An arginine, set in a glutamate-rich helix with a phenylalanine as its neighbour, marks the site on ribosome-binding factor A from Bryobacterales that this nanobody (VHH) is modelled against. All structures and changes in binding described here come from computation, not experiment.

Target sequence: MDELRTRRVSETMREELSELIRFESSDPRLAEVDVTEVIVASDLRRADVLVSLPPGEAARQAALEGLEHARGYLKRQLAQRIDVHRMPELRFVPDSETSGAPLGRLLRRIRRGRPREDAPGKPE

Starting nanobody: QVQLVESGGGLVQAGDSLRLSCAASGRTDSLDLTAWFRQAPGKEREFVAAIALRSGRPYYADSVRGRFTISKDNAKNTVNLRMNSLKSEDTAIYYCAAVGRRGRVKLPNTGSYDYWGQGTQVTVSS

Here is the predicted structure of the unmutated complex.
Amino acid sequence: MDELRTRRVSETMREELSELIRFESSDPRLAEVDVTEVIVASDLRRADVLVSLPPGEAARQAALEGLEHARGYLKRQLAQRIDVHRMPELRFVPDSETSGAPLGRLLRRIRRGRPREDAPGKPE
Amino acid sequence: QVQLVESGGGLVQAGDSLRLSCAASGRTDSLDLTAWFRQAPGKEREFVAAIALRSGRPYYADSVRGRFTISKDNAKNTVNLRMNSLKSEDTAIYYCAAVGRRGRVKLPNTGSYDYWGQGTQVTVSS
């Protein structure tokens, strides 16, 4: 996929994963999880899902465990909502300035191309 | 600041249809979800339907699935609930509620909605 198409897929996945986690998950470990960014590999093999986690080490760990428990469900639901020739594997990555290297900023820089122009207003 | 105003309630007979509207005003671009709840006399408020405002994806309580349809009209900043095949059990005050992007709402719960309307009465007679 070219860079513009990859960015479009990544934003759509972020939006759909956010809805799944906020509105359709009953797992209490995910109650304070937000999806901040999704970075999809151009070959569609992997998507890095950057997440904001609740404060506290125990809650942070529980949230990551809840995400891993839900990974197959989230991938399956996403496959019903997004039209791609390959549904990437989801890798959950904490998006925190204090958790080490700023991985999310690095990954966004790597996949960043030209500024996105929105597609024409397609109904959907 | 968001204000929600329900309209379209009334007295109808069993089997009839009715259309409720929830008009939103103020900073409506911050809203992520709009939901309908209802409360019959002497009962707890219960979830009816919701729509995710970005995707348009609807969610329904089992008691209304197949009979009610929720939709949005972005041009008018309204969310509509079309209620078909109404039953006496549908008699209630219907409330519109909304939550913003960072709200902690899990369907079908009533908790943590940021905004509520004042309600519109729906009465279904046999």
């Amino acid at each position: 996929m070219d860079e513009l198409r990859t960015r479009r897929v990544s934003e759509t996945m972020r939006e759909e994963l956010s809805e799944l986690i906020r509105f359709e998950s009953s797992d209490p470990r995910l109650a304070e999880v937000d999806v901040t960014e999704v970075i999809v590999a151009s070959d569609l093999r992997r998507a890095d899902v950057l997440v904001s986690l609740p404060p506290g080490e125990a809650a942070r760990q529980a949230a990551l465990e809840g995400l891993e428990h839900a990974r197959g469900y989230l991938k399956r639901q996403l496959a019903q909502r997004i039209d791609v020739h390959r549904m990437p594997e989801l890798r959950f990555v904490p998006d925190s300035e204090t958790s080490g290297a700023p991985l999310g900023r690095l990954l966004r820089r790597i996949r960043r191309g030209r500024p996105r122009e929105d597609a024409p207003g397609k109904p959907e | 600041q968001v204000q929600l105003v329900e309209s379209g309630g009334g007295l109808v007979q069993a089997g009839d249809s009715l259309r409720l509207s929830c008009a939103a005003s103020g900073r409506t671009d911050s809203l992520d979800l709009t939901a309908w709840f209802r409360q019959a006399p002497g009962k707890e408020r219960e979830f009816v339907a919701a729509i995710a405002l970005r995707s348009g994806r609807p969610y329904y309580a089992d008691s209304v699935r197949g009979r009610f349809t929720i939709s949005k009209d972005n041009a008018k900043n309204t969310v509509n609930l079309r209620m078909n095949s109404l039953k006496s059990e549908d008699t209630a005050i219907y409330y519109c509620a909304a939550v913003g992007r960072r709200g902690r709402v899990k369907l079908p719960n009533t908790g943590s909605y940021d905004y509520w309307g004042q309600g519109t009465q729906v009465t279904v007679s046999s």

Numbering is sequential along each chain and follows no antibody scheme. Substitutions are always in the binder, whose CDR1 and CDR3 loops initially meet target R22 and F23 while CDR2 faces the glutamates. Each design is built on and compared with the current lead, at first the starting nanobody.

## Design 1: D32R

Binder D32, in CDR1, forms a salt bridge with target R22. The predicted affinity of the D32R variant falls below that of the starting nanobody, which remains the lead. No reliable pose emerges, plausibly because a long, positive side chain replaces the short, acidic partner of R22.

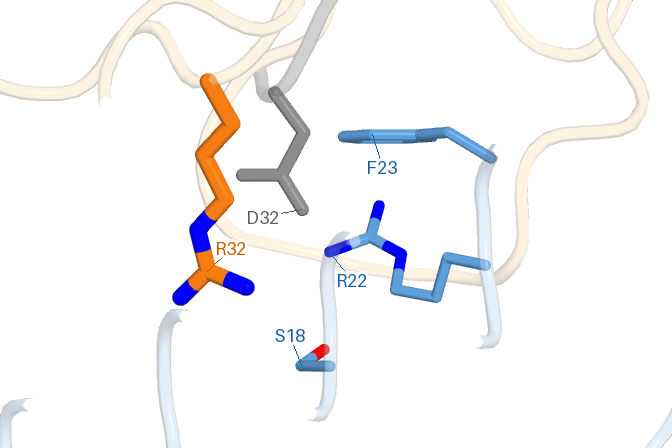
D32R beside target S18, R22 and F23, with the old side chain gray, the new one orange and target residues blue. These views use one predicted model apiece and draw its polar contacts as dashes; the description keeps to bonds found in a majority of the models.

## Design 2: S55Q

Binder S55, in CDR2, hydrogen-bonds to target E19. With S55Q, the complex is predicted to form less readily. Its geometry is uncertain, but glutamine may lose the serine's bond while offering the nearby glutamates no compensating charge.

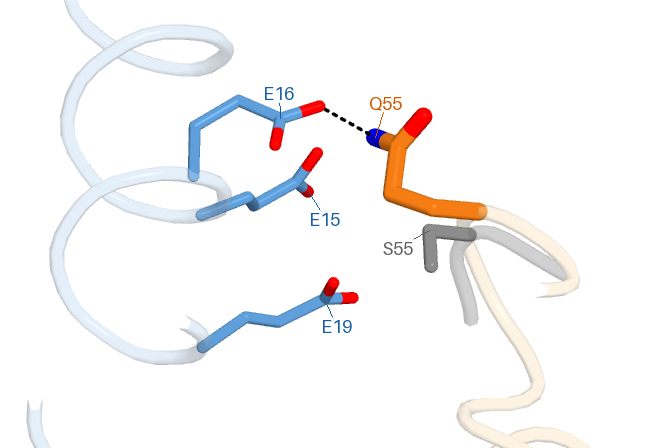
S55Q with target E15, E16 and E19.

## Design 3: Y59L, R101L, G103W

Binder Y59 (CDR2) hydrogen-bonds to target E24. In CDR3, the backbones of R101 and G103 bond to target R22, and R101 lies near target R14. With all three substituted, the nanobody is expected to bind far worse. It cannot be placed reliably, and the loss cannot be traced to any one substitution.

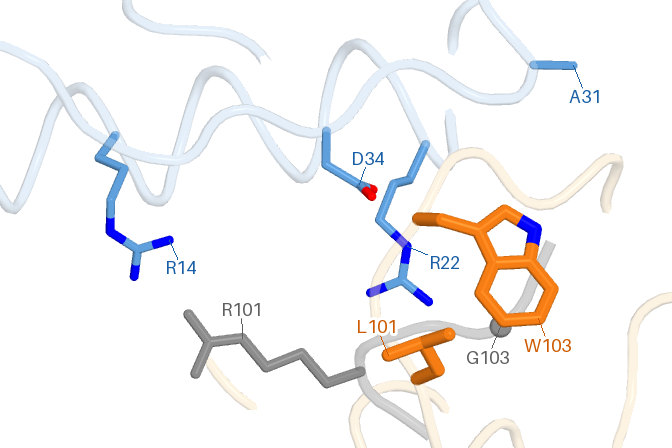
G103W and R101L overlaid on the earlier pose, with target R14, R22, A31 and D34.

## Design 4: D29S, G100H, T110V

Binder D29 (CDR1) and T110 (CDR3) make no persistent target contact, while the G100 backbone (CDR3) bonds to target R22. The triple mutant looks like an improvement in the model and becomes the current lead.

H100 keeps the backbone bond, and S29 and V110 stay off the interface. Binder R54 gains salt bridges with target E16 and E19, and binder Y59 reaches target F23, although binder K106 loses its bond to the target I21 backbone. The benefit may be indirect and cannot be assigned to one substitution.

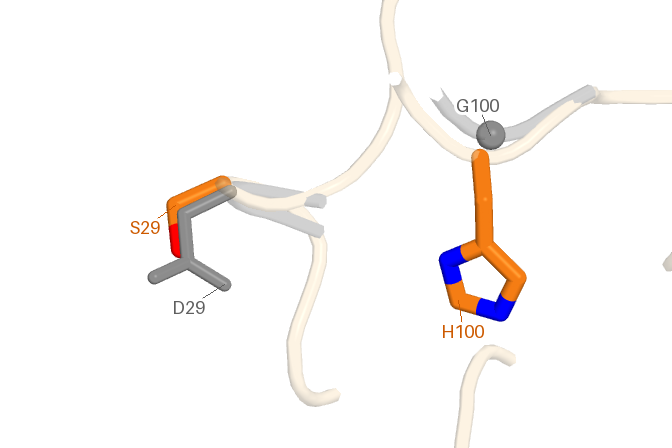
G100H and D29S, with no target residue close enough to draw.

## Design 5: S112D

Binder S112, in CDR3, has no lasting contact with the target. S112D weakens predicted binding and is dropped. The aspartate also stays clear, but binder R54 loses its salt bridges with target E15 and E16 and approaches target R14. This may outweigh a new bond from binder R104 to the target S26 backbone.

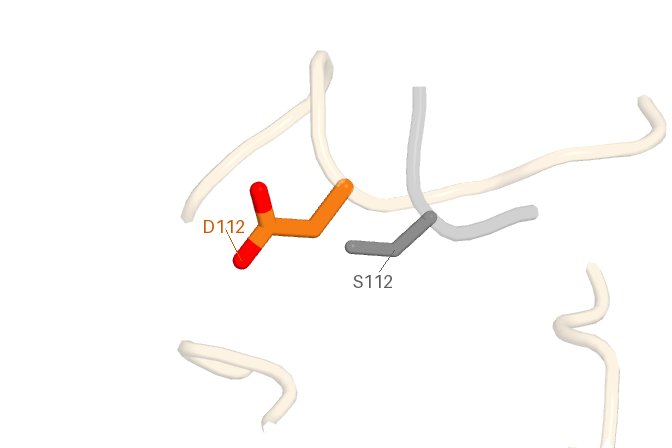
S112D, with no target residue within drawing range.

## Design 6: L33G

Binder L33, in CDR1, rests against target F23. In computed affinity, L33G comes out behind the current lead. Glycine hardly reaches the ring, and the pose shifts, bringing binder L107 against F23 and binder A52 against target E19. These contacts apparently do not replace the leucine's hydrophobic fit.

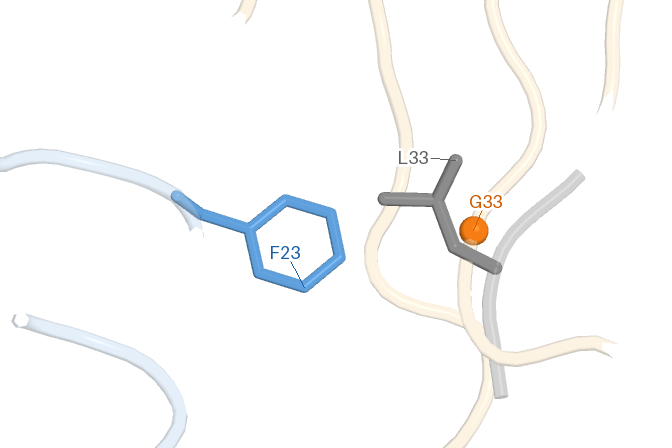
L33G next to target F23.

## Design 7: L33W

L33W puts tryptophan in place of the same leucine against target F23. The complex is predicted to form much less readily. No dependable pose results, and the indole may be too bulky for a space that leucine fills.

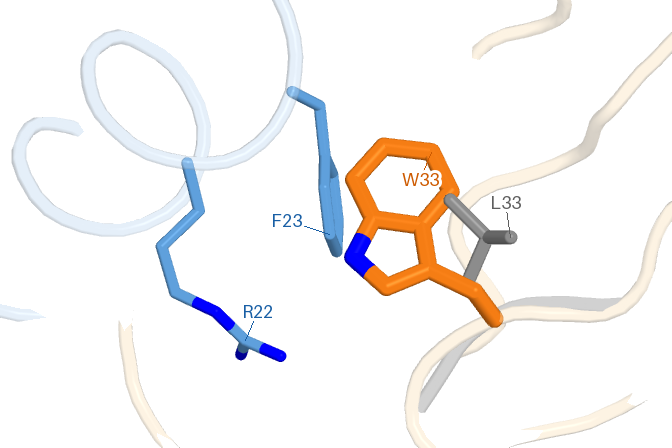
L33W overlaid on the earlier pose, with target R22 and F23.

## Design 8: V99P

Binder V99, at the base of CDR3, only grazes target R22. With V99P, the nanobody is expected to bind better, and this design becomes the current lead.

Proline also only grazes R22, but the pose shifts. Binder D32 meets target F23, while binder R104 contacts target S25 and forms a main-chain hydrogen bond with target A31. Proline restricts the backbone and may hold CDR3 in a favorable shape.

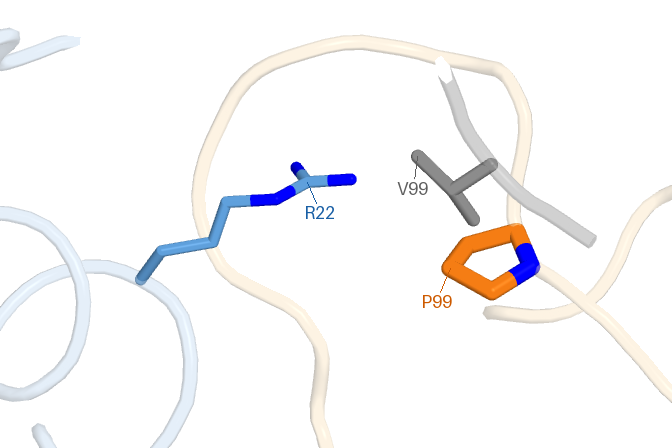
V99P near target R22.

## Design 9: D32E, A52S, L107P

Binder D32 pairs with target R22 and touches target F23, which A52 (CDR2) also contacts and L107 (CDR3) brushes. In the model, this mutant is a large step backward.

In a shifted pose, E32 keeps the salt bridge, S52 bonds to target E19, and P107 meets F23. However, binder R101 loses its backbone bond to R22, and binder R104 its contacts with target S25 and A31. A disturbed CDR3 may contribute, though the substitutions are not separated here.

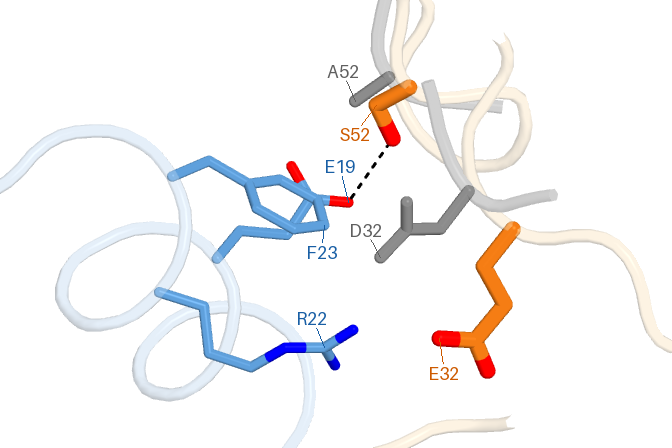
D32E and A52S with target E19, R22 and F23.

## Design 10: S55Y, R101G, L107I

Binder S55 bonds to target E19 through side chain and backbone, the R101 backbone bonds to target R22, and L107 skims target F23. Together, the substitutions greatly weaken predicted binding. Without a credible pose, the loss of the serine hydroxyl and added flexibility in CDR3 are only possible causes.

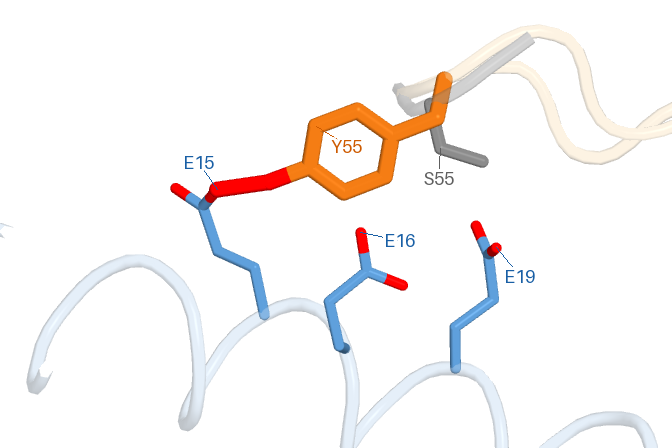
S55Y with target E15, E16 and E19.

## Design 11: D32E

D32E alone lengthens the binder side chain that pairs with target R22 and touches target F23. Its predicted affinity comes out far behind the current lead. The salt bridge survives but the F23 contact does not, suggesting that length matters as well as charge. This substitution could account for much of the loss in design 9.

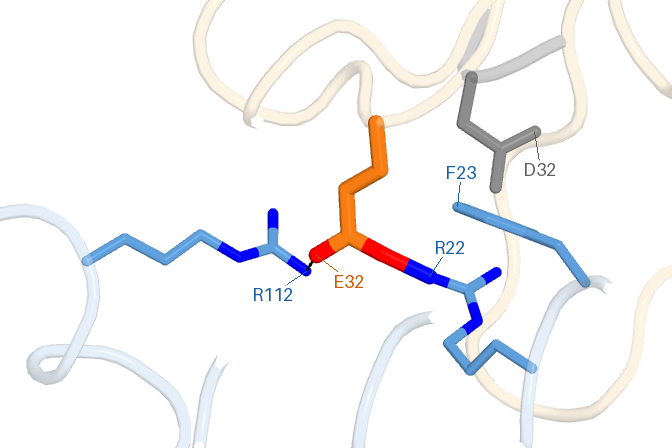
D32E with target R22, F23 and R112.

## Design 12: Y59D

Binder Y59 lies against target E24 and hydrogen-bonds to it. With Y59D, the complex is expected to form less readily. Aspartate makes no stable target contact, probably being too short and repelled by E24. A salt bridge gained between binder R57 and target E19 does not compensate.

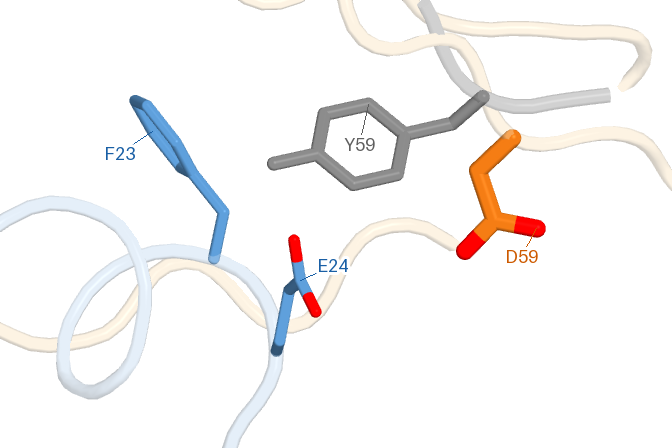
Y59D with target F23 and E24.

## Design 13: P99T

Binder P99 makes only glancing contact with target R22. If P99T is made, the nanobody is predicted to bind far worse. No clear pose is found. Threonine is branched like the original valine, so this again suggests that proline's backbone constraint helps.

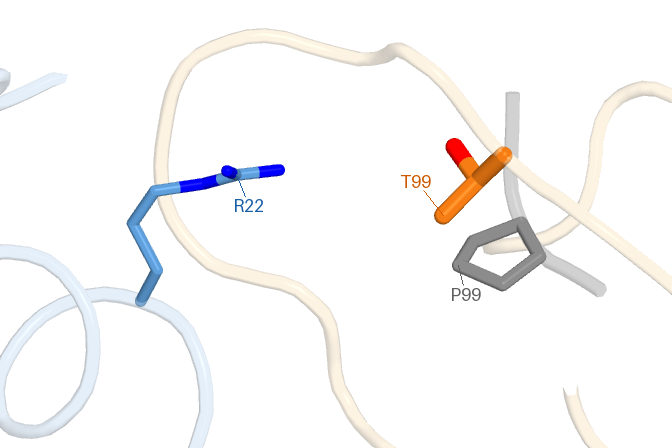
P99T near target R22.

## Design 14: D32E, L33W, R102N

Binder D32 pairs with target R22, L33 contacts target F23, and R102 (CDR3) forms a salt bridge with target D34. Computationally, this mutant looks like a major setback, and its pose is unresolved. D32E and L33W were each strongly unfavorable alone, so the effect of R102N is unknown.

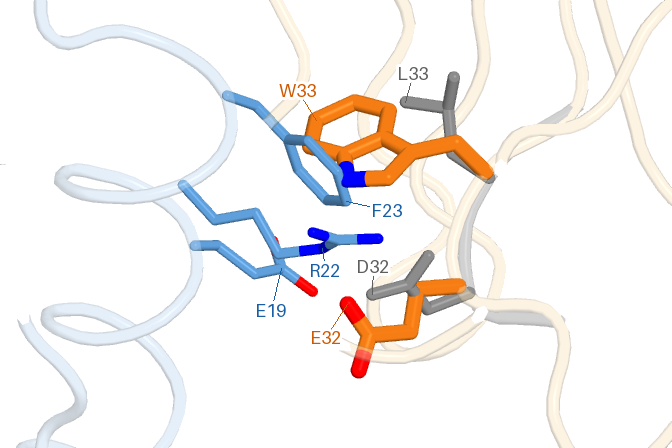
L33W and D32E overlaid on the earlier pose, with target E19, R22 and F23.

## Design 15: R54M, S55A, L107F

Binder R54 (CDR2) forms salt bridges with target E15, E16 and E19, S55 bonds to E19, and L107 lightly touches target F23. The combination sharply weakens predicted binding. No trustworthy pose remains. Removing charge and a hydroxyl opposite the glutamates is a likely cause, although L107F may contribute.

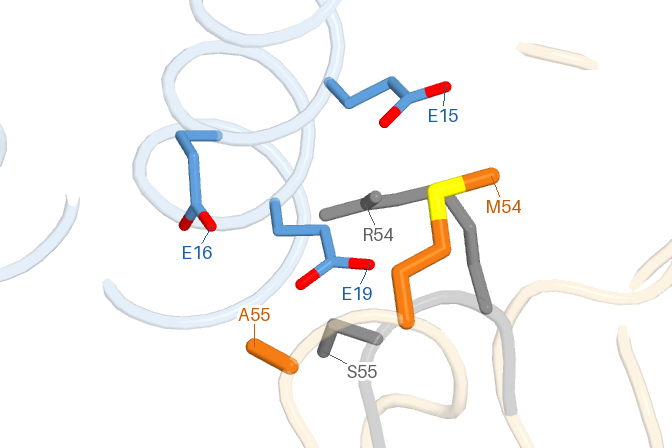
R54M and S55A with target E15, E16 and E19.

## Design 16: L33I, Y59A, R104H

Binder L33 contacts target F23, Y59 bonds to target E24, and R104 (CDR3) lies along target S25, S26 and A31, bonding to their backbones. The variant's computed affinity trails the current lead.

The nanobody adopts a different pose, with I33 and A59 against F23 and H104 against target D34. Leaving E24 and the S25 loop may explain the decline, but no substitution is isolated.

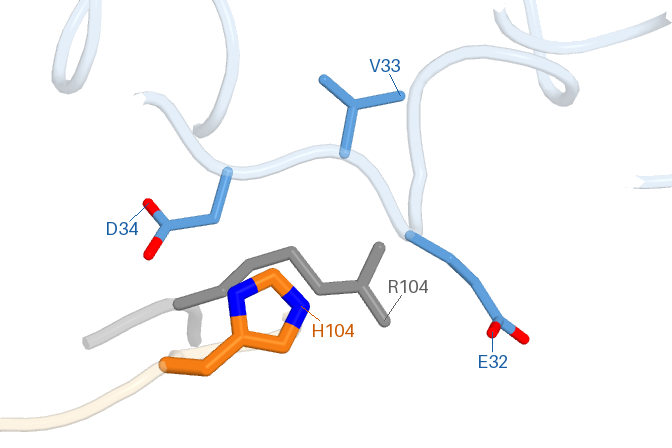
R104H with target E32, V33 and D34, the old binder overlaid on the new pose.

## Design 17: S55R, Y59H, R104L

Binder S55 bonds to target E19, Y59 to target E24, and R104 to the backbones of target S25, S26 and A31. With these substitutions, the complex is predicted to form more readily, and the design becomes the current lead.

R55 keeps the backbone bond to E19 and forms salt bridges with target E15 and E16, while binder R54 gives up its bridges with E16 and E19. H59 still touches E24, without the hydrogen bond. L104 settles against target I21, S25, S26, L30 and A31. Both charge pairing and hydrophobic burial are plausible gains, but their shares are unknown.

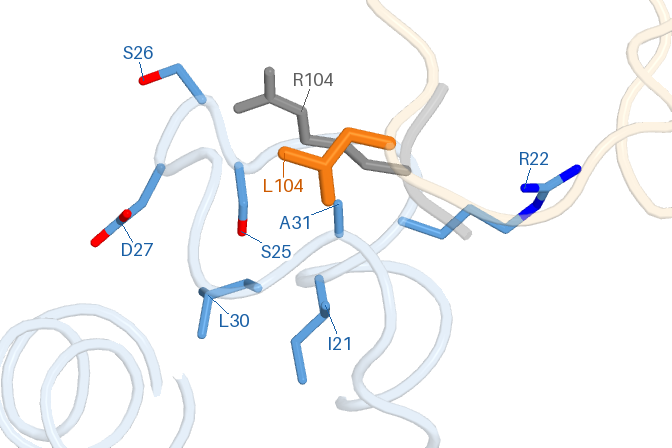
R104L with target I21, R22, S25, S26, D27, L30 and A31.

## Design 18: R57D, P99Q, L107N

Binder R57 (CDR2) touches the like-charged target R81, while P99 and L107 graze target R22 and F23, respectively. With all three replaced, the nanobody is expected to bind far worse. No convincing pose emerges. Losing the proline is a candidate cause, given design 13, but the other substitutions cannot be cleared.

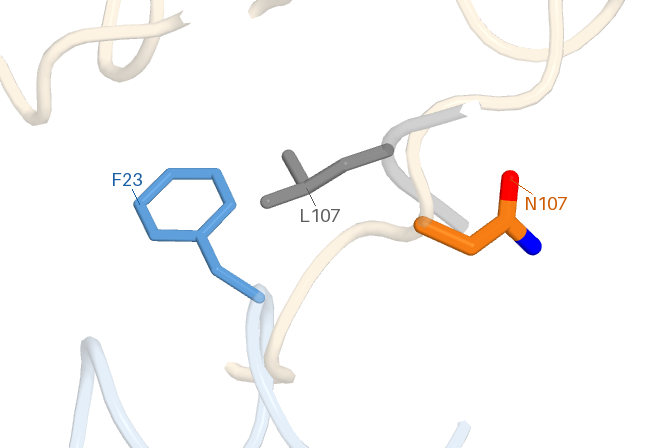
L107N overlaid on the earlier pose, with target F23.

## Overall lead and site preferences

Design 17 is the best overall, carrying D29S, S55R, Y59H, V99P, G100H, R104L and T110V. Its interface is modelled with confidence, and its predicted binding is far better than that of the starting nanobody.

Final sequence: QVQLVESGGGLVQAGDSLRLSCAASGRTSSLDLTAWFRQAPGKEREFVAAIALRRGRPHYADSVRGRFTISKDNAKNTVNLRMNSLKSEDTAIYYCAAPHRRGLVKLPNVGSYDYWGQGTQVTVSS

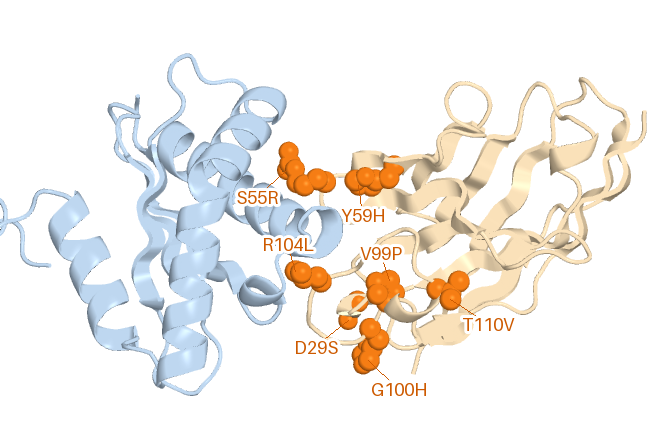
The final complex, with the target pale blue, the binder pale orange and side chains that differ from the start as orange spheres.

The predictions favor a binder centred on target R22 and F23. R22 takes a short aspartate at binder position 32 and backbone bonds from binder R101, G103 and V105, in a loop that proline at 99 appears to brace. F23 suits a medium-sized aliphatic side chain such as leucine at binder position 33.

The surrounding preferences rest mainly on combined substitutions. They point to binder arginines at 55, facing target E15 and E16, and at 102, facing target D34. They also point to a ring at 59 against target E24, and to leucine at 104 against target I21, L30 and A31.

In the binder, the predictions argue against arginine or glutamate at 32, glycine or tryptophan at 33, glutamine at 55, aspartate at 59 or 112, and giving up the proline at 99.